Tuning an antibody against a CheX-like protein

The target was a chemotaxis phosphatase CheX-like domain-containing protein from Thermodesulfobacteriota.

Target sequence: MSTVLEALVSSVNEVIKTYTGLEPKPGKAFVRTEPTALGDVSAVNGLAGSGFTGMLTVTFSQECLFKILAVLFGNEPESLNDEVCDAAGELANQICGAFRRRFEEQGISLQAAVPVIVTGKGHSITPLCASQRMAVPFEIDGTKLVVELCLDKKNKT

Starting antibody Fv, numbered sequentially along each chain: VH: QVQLVQSGAEVKKPGASVKVSCKASGYDAKLTTSHWVRQAPGQGLEWMGRIIIFFGFAKYAPRLQDRVTMTRDTSTSTVYMELSSLRSEDTAVYYCARRKFRRRRQFYWGQGTTVTVSS VL: DVVMTQSPLSLPVTLGQPASISCKSSQSLKYYNKRDRLNWFQQRPGQSPRRLIYEASKKDSGVPDRFSGSGSGTDFTLKISRVEAEDVGVYYCMQSRFVPITFGQGTRLEIK

Computed backbone of the complex, before any changes:
């Protein structure tokens, strides 16, 4: 069952649709093979708990982030300043929280660290995961964000 | 219809603090940026700051930065503005204002809260 | 701080005649997406302000057709094609591109 992929899609929709009214369109999931981020701002959440470790990353194109923040700020940002980067982190934290809640409903408790923000054109993120890194792209009004997950199950009891 | 309802008038002594609340009713204004603007008697409008309700991020006018704090409660769509170390020149009507969440672009103002600072 | 300068500060007008209010900013208000972050507000006596115009020229919902905004960059104008009795009040321009957000001094419109 692709309940993990469904949880990612549902979590993005919950946060973005509910709070902004924008309609993220999910694309086909794919496996990441390169560390180069598919956007301009990445928020990285480490995950651990219930015999799992992993990483959930939300990567925004600048254009996509600015469209989301135009709604939530009331004006479109002009640059990737500290407030914009903090907002990207909080959006990712909310998506991660929605994702973790869906796992909790299945009896799987995951903890998340405060997200780390990475910026720069062509920035790279290399998770220390054994599992394949899955990505789900989303489109909002012709602009893009990508959610990526790797999740390793530890051998426990 | 969106409606912004502010707390009632306050009379304060110099050196005290005041906390004014502003609650939105109506779906379209709940999570957008809330501004605070004041108007001294017979004077124009002065922007005090704003808080982005969804994030809790505040920015303040530099003149007031050391004395003003803005907070919010997302579950009730209420914002608060607290002004400390009150002076007589802080006597004013204090307004909250928010823009509509998404459909029609409207800017809604609360009814205003009169704060009087006198000894 | 961006200084917003309105003229005139007092505007007596005969009913049915046009009115025009100028607003000049000390810095360009044109945003990255080429929209001007300039707003016009009306404050009737004893009332809270009301937005009339946003992005220099776009009318808010419910604003009568006799109001129009124009201008770009640093120079902006609010026009009332035919002044009515209910137009009495103070009009403010406001820039929303830069923090702190700043208002013009206000223009008091009165009927002669």

All structures and changes in binding were computed, not measured.

Heavy-chain I52, F54 and F55 in CDR-H2 covered a largely hydrophobic helical patch including target Y19, L69, L72, F73 and L91. Beside them, heavy-chain F57 lay against target E83, D86 and A87, and heavy-chain R50 paired with E83. Light-chain Y31 and N33 in CDR-L1 met the target's acidic E76–E78 loop. This design was the current lead until another surpassed it.

1. The first trial combined heavy-chain F54Y/light-chain R97Y. F54 had rested against target Y19, L72 and L91, while R97 in CDR-L3 grazed target E78. Carrying both, the antibody was predicted to bind more weakly than the current lead. No reliable pose emerged. A hydroxyl may have suited the hydrophobic patch poorly, though neither substitution was tested alone.

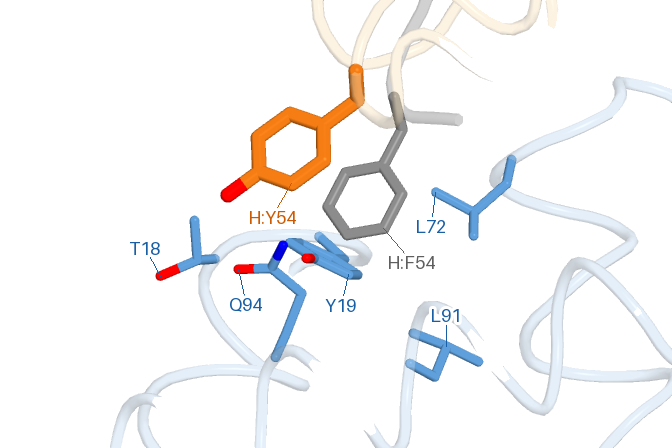
Heavy-chain F54Y, with the old side chain gray, the new one orange, and target residues including Y19, L72 and L91 blue. The close-ups each come from a single predicted structure, whose polar contacts are dashed; the text follows the consensus of the predictions, so the two can differ.

2. Heavy-chain L31F/K59Y changed a CDR-H1 leucine with no persistent target contact and a CDR-H2 lysine that brushed target E83. Predicted binding was worse than the current lead's. The variant could not be placed confidently, and such sparse original contacts did not explain the loss.

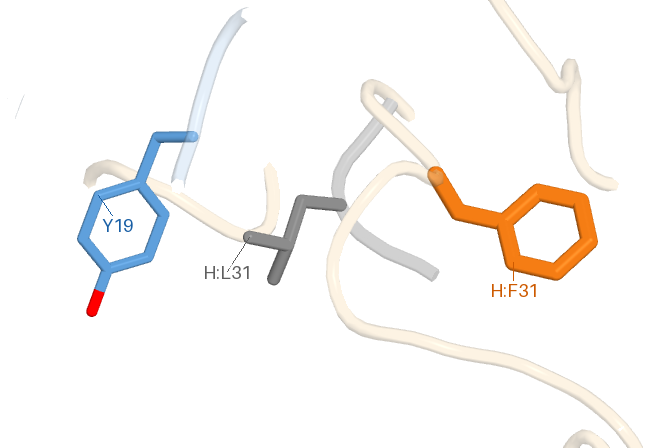
Heavy-chain L31F beside target Y19.

3. Next came heavy-chain T33I/light-chain R97H. T33 in CDR-H1 had hydrogen-bonded to the backbone of target F73, and R97 just reached target E78. Swapping these in was expected to leave a weaker binder than the current lead. The pose was uncertain, but isoleucine lacks threonine's hydroxyl, so a lost hydrogen bond may have contributed.

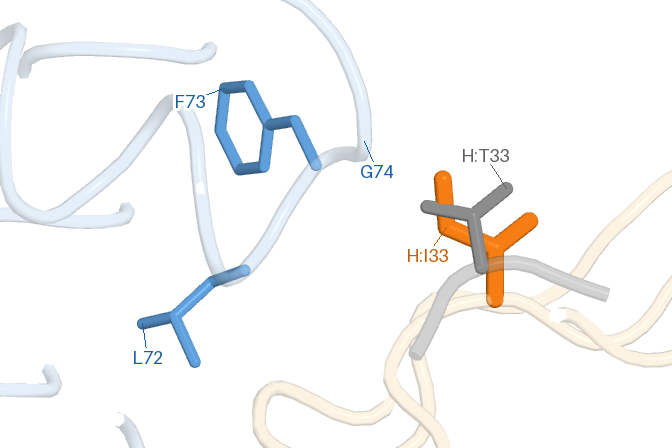
Heavy-chain T33I with target L72, F73 and G74.

4. Heavy-chain R50S/F55A replaced the arginine paired with target E83 and the ring nestled among target L69, L72, F73, A87, E90 and L91. With these substitutions, the antibody was modelled as a weaker binder than the current lead. It had no dependable pose. The short replacements presumably gave up both a salt bridge and broad hydrophobic contact.

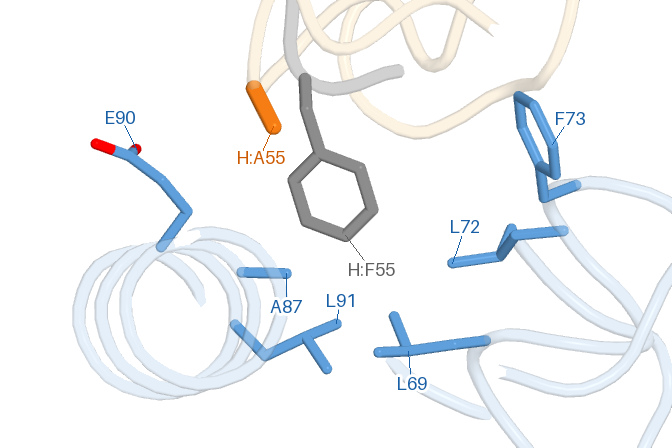
Heavy-chain F55A among target L69, L72, F73, A87, E90 and L91.

5. Light-chain Y31G/Y32T altered CDR-L1. Y31 had hydrogen-bonded to the backbone of target E76, P77 and E78 and leaned on both glutamates, while Y32 skimmed E78. Computed binding was far better, and this variant became the current lead. G31 hardly reached target E78, but T32 packed against it. Light-chain R37 gained packing and a salt bridge with target E78, plus a hydrogen bond to the E76 backbone. Removing the bulky rings may have let this arginine approach the acidic loop.

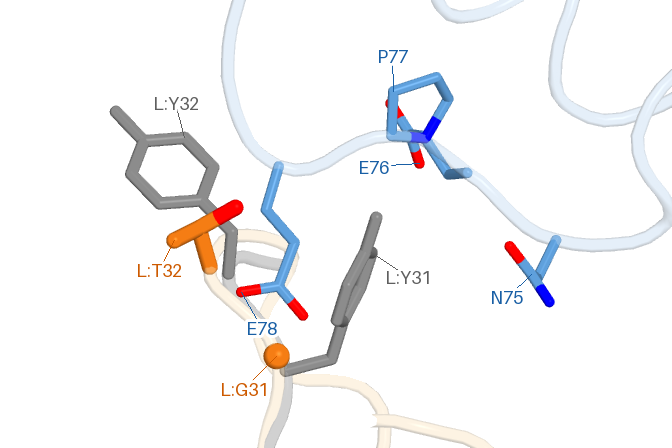
Light-chain Y31G/Y32T along target N75, E76, P77 and E78.

6. Heavy-chain F57L/light-chain R37Y exchanged the ring lying on target E83, D86 and A87 and the arginine now holding target E76 and E78. The swap was predicted to leave a far weaker binder than the current lead. No convincing pose was found. Tyrosine cannot form a salt bridge and leucine offers less surface, so either could have contributed.

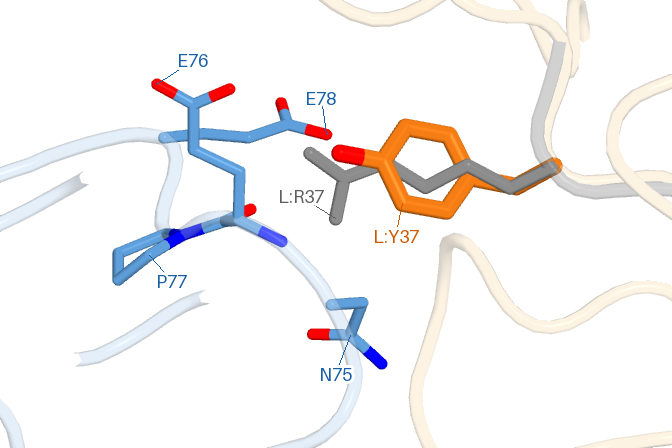
Light-chain R37Y near target E76 and E78, with the variant laid onto the earlier design's pose.

7. Heavy-chain R102Q/light-chain S96N changed CDR-H3 and CDR-L3 residues that had no lasting contact with the target. Carrying them, the antibody was expected to bind far more weakly than the current lead. Its placement was unresolved, and the contacts offered no explanation.

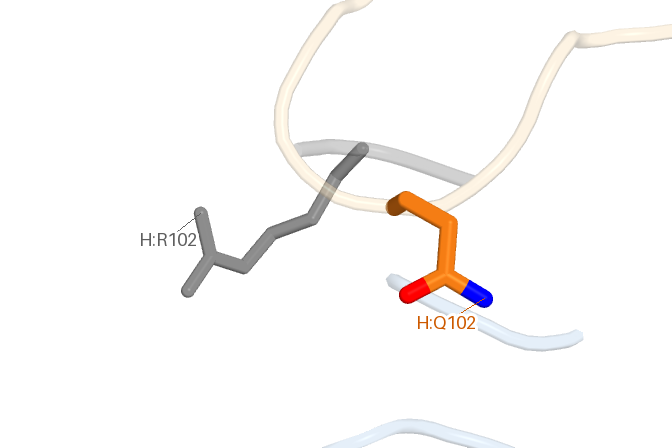
Heavy-chain R102Q, with the variant laid onto the earlier design's pose and no target residue close enough to draw.

8. Light-chain R37Y/I101W replaced the arginine engaging target E76 and E78, along with a CDR-L3 isoleucine lacking steady contact. Modelled binding was far worse than the current lead's. Y37 only brushed those glutamates, and W101 found no stable partner. Heavy-chain T33 and R99 gained hydrogen bonds to the backbone of target L72 and A70, respectively, but losing the arginine's charge pairing and hydrogen bond plausibly outweighed them.

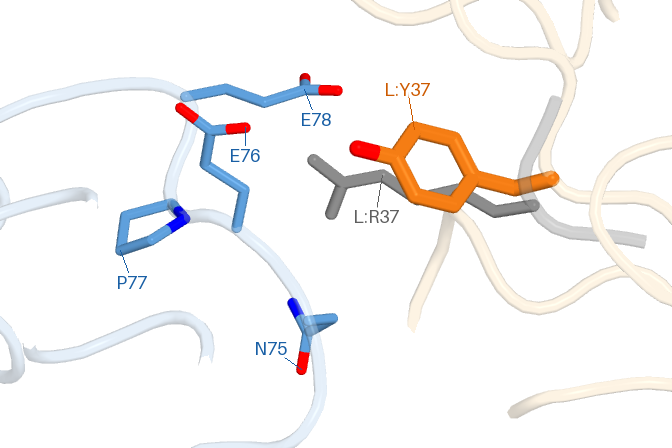
Light-chain R37Y beside target N75, E76, P77 and E78.

9. Heavy-chain I52N/R99L changed the isoleucine resting on target F73 and the CDR-H3 arginine lying against target G74. Introducing the pair was computed to leave a far weaker binder than the current lead. No trustworthy pose resulted. Polar asparagine may have been a poor neighbour for the aromatic ring, and leucine's side chain could offer the target backbone no hydrogen bond.

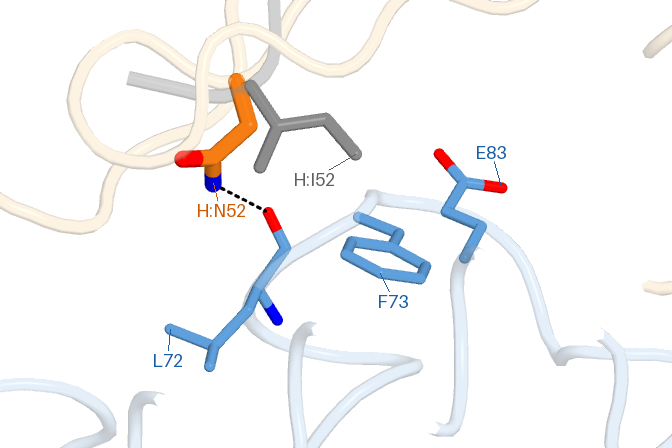
Heavy-chain I52N with target L72, F73 and E83.

10. Heavy-chain F57K/light-chain R37Y revisited the ring on target E83, D86 and A87 and the arginine on target E76 and E78. Bearing both, the antibody was predicted to be a far weaker binder than the current lead. The pose was again uncertain. Lysine might have complemented the acidic helix, but any benefit apparently failed to offset removing the ring and the arginine.

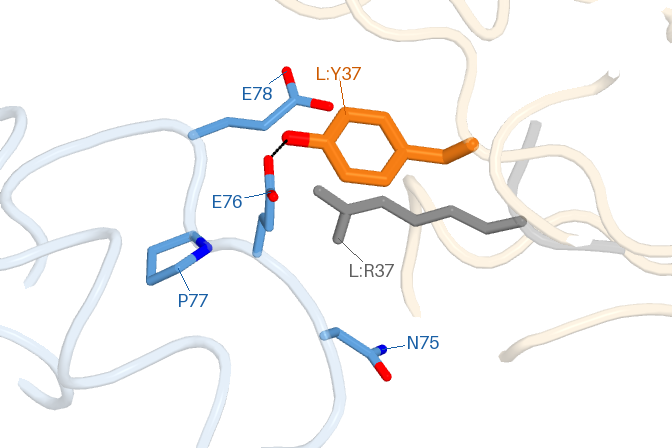
Light-chain R37Y next to target N75 through E78.

11. Heavy-chain R99N/light-chain I101W replaced the arginine against target G74 and the isoleucine without a regular target partner. Predicted binding was better, making this the current lead. N99 hydrogen-bonded to the backbone of target G74, and W101 grazed target N75. That asparagine also gained packing from heavy-chain F101 and a hydrogen bond from the light-chain S96 backbone. The compact amide may have let the loops fit more closely, though the credit belonged to the pair.

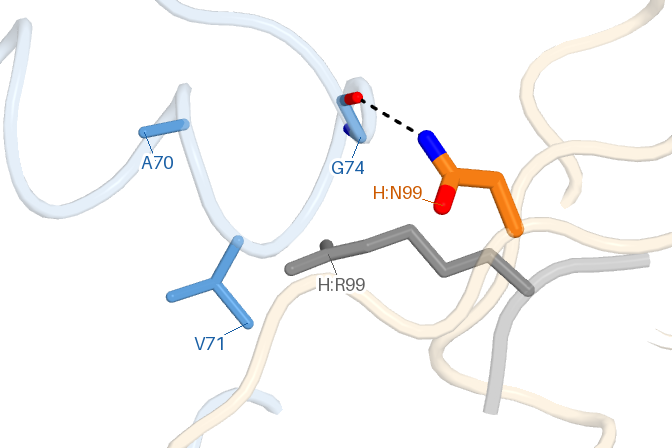
Heavy-chain R99N with target A70, V71 and G74.

12. Heavy-chain K30H/light-chain S96W changed a CDR-H1 lysine with no consistent contact and the serine whose backbone bonded to target N75. Swapping these in was expected to leave about as good a binder as the current lead, which was kept. H30 lightly touched target Y19, and W96 packed against N75 in place of the hydrogen bond. Light-chain R35 lost a salt bridge with target E76, so new packing perhaps balanced lost polar contacts.

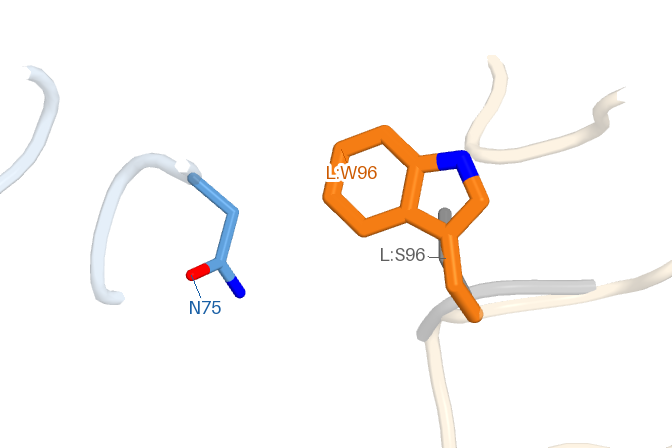
Light-chain S96W beside target N75.

13. Heavy-chain F55R/light-chain N33V replaced the ring in the hydrophobic patch and an asparagine that packed against and hydrogen-bonded to target E76. Carrying these, the antibody was modelled as binding far more weakly than the current lead. It adopted a different pose, with R55 salt-bridged to target D86 and V33 against target K67. The patch probably could not accommodate a charge, and valine could not keep the side-chain hydrogen bond.

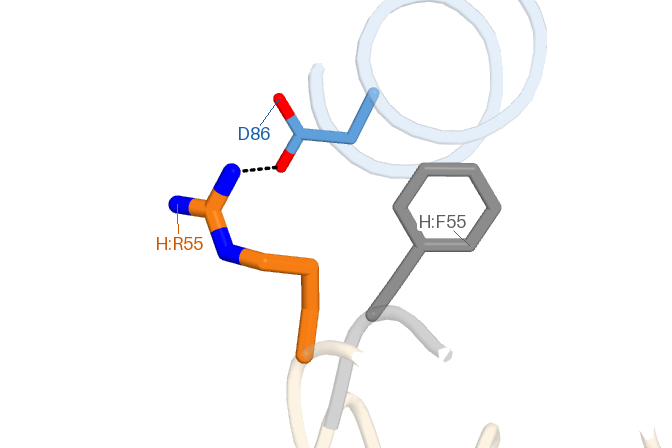
Heavy-chain F55R near target D86, with the old binder laid onto the new pose.

14. Heavy-chain R102T/light-chain R35E removed arginines that had, respectively, hydrogen-bonded to the backbone of target T20 and paired with target E76. Computed binding was about level with the current lead, which stayed. Neither new residue held a steady contact, and heavy-chain L31 lost its packing on target Y19, as did light-chain S96 its bond to N75. Possibly compensating, heavy-chain K30 settled against target T20, and heavy-chain T32 bonded to the backbone of target V71 and L72.

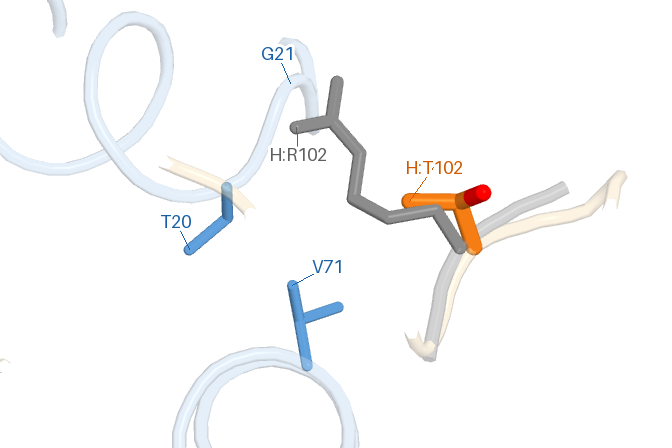
Heavy-chain R102T with target T20, G21 and V71.

15. Heavy-chain I52L/K59Q changed the isoleucine on target F73 and the lysine skimming target E83. The exchange was predicted to leave a far weaker binder than the current lead. No reliable pose emerged. Leucine's different branching may have fitted poorly, or positive charge near the acidic helix may have mattered.

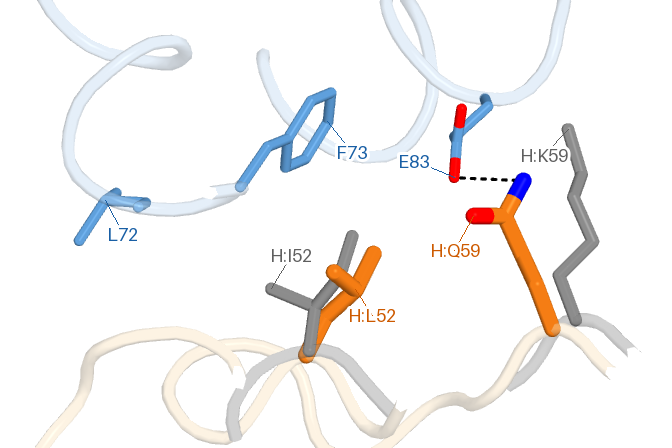
Heavy-chain I52L/K59Q with target L72, F73 and E83.

The best design came from trial 11 and carried heavy-chain R99N with light-chain Y31G/Y32T/I101W. It was predicted to bind far better than the start, and its interface was modelled with moderate confidence.

Final sequence: VH: QVQLVQSGAEVKKPGASVKVSCKASGYDAKLTTSHWVRQAPGQGLEWMGRIIIFFGFAKYAPRLQDRVTMTRDTSTSTVYMELSSLRSEDTAVYYCARNKFRRRRQFYWGQGTTVTVSS VL: DVVMTQSPLSLPVTLGQPASISCKSSQSLKGTNKRDRLNWFQQRPGQSPRRLIYEASKKDSGVPDRFSGSGSGTDFTLKISRVEAEDVGVYYCMQSRFVPWTFGQGTRLEIK

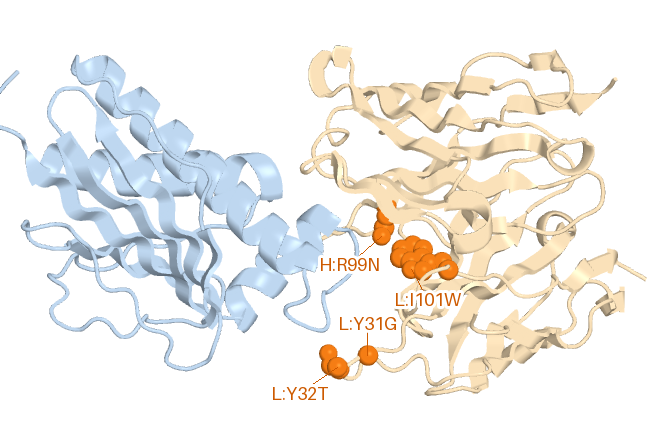
The final complex, with the target pale blue, the binder pale orange and side chains that differ from the start as orange spheres.

On the target's helices, the predictions favored hydrophobic heavy-chain I52, F54, F55 and F57, with positively charged heavy-chain R50 facing target E83. Along the target's L72–G74 backbone, they favored compact hydrogen-bonding side chains at heavy-chain T33 and N99, with heavy-chain F101 packing alongside. At the acidic loop, they favored small residues at light-chain 31 and 32, polar light-chain N33, and light-chain R37 and R97 paired with target E78.

Because substitutions came in pairs, individual effects remained inferences. Even so, the predictions argued against shrinking the CDR-H2 rings, making the hydrophobic cluster polar or charged, or reshaping heavy-chain I52, and most consistently against trading light-chain R37 for tyrosine.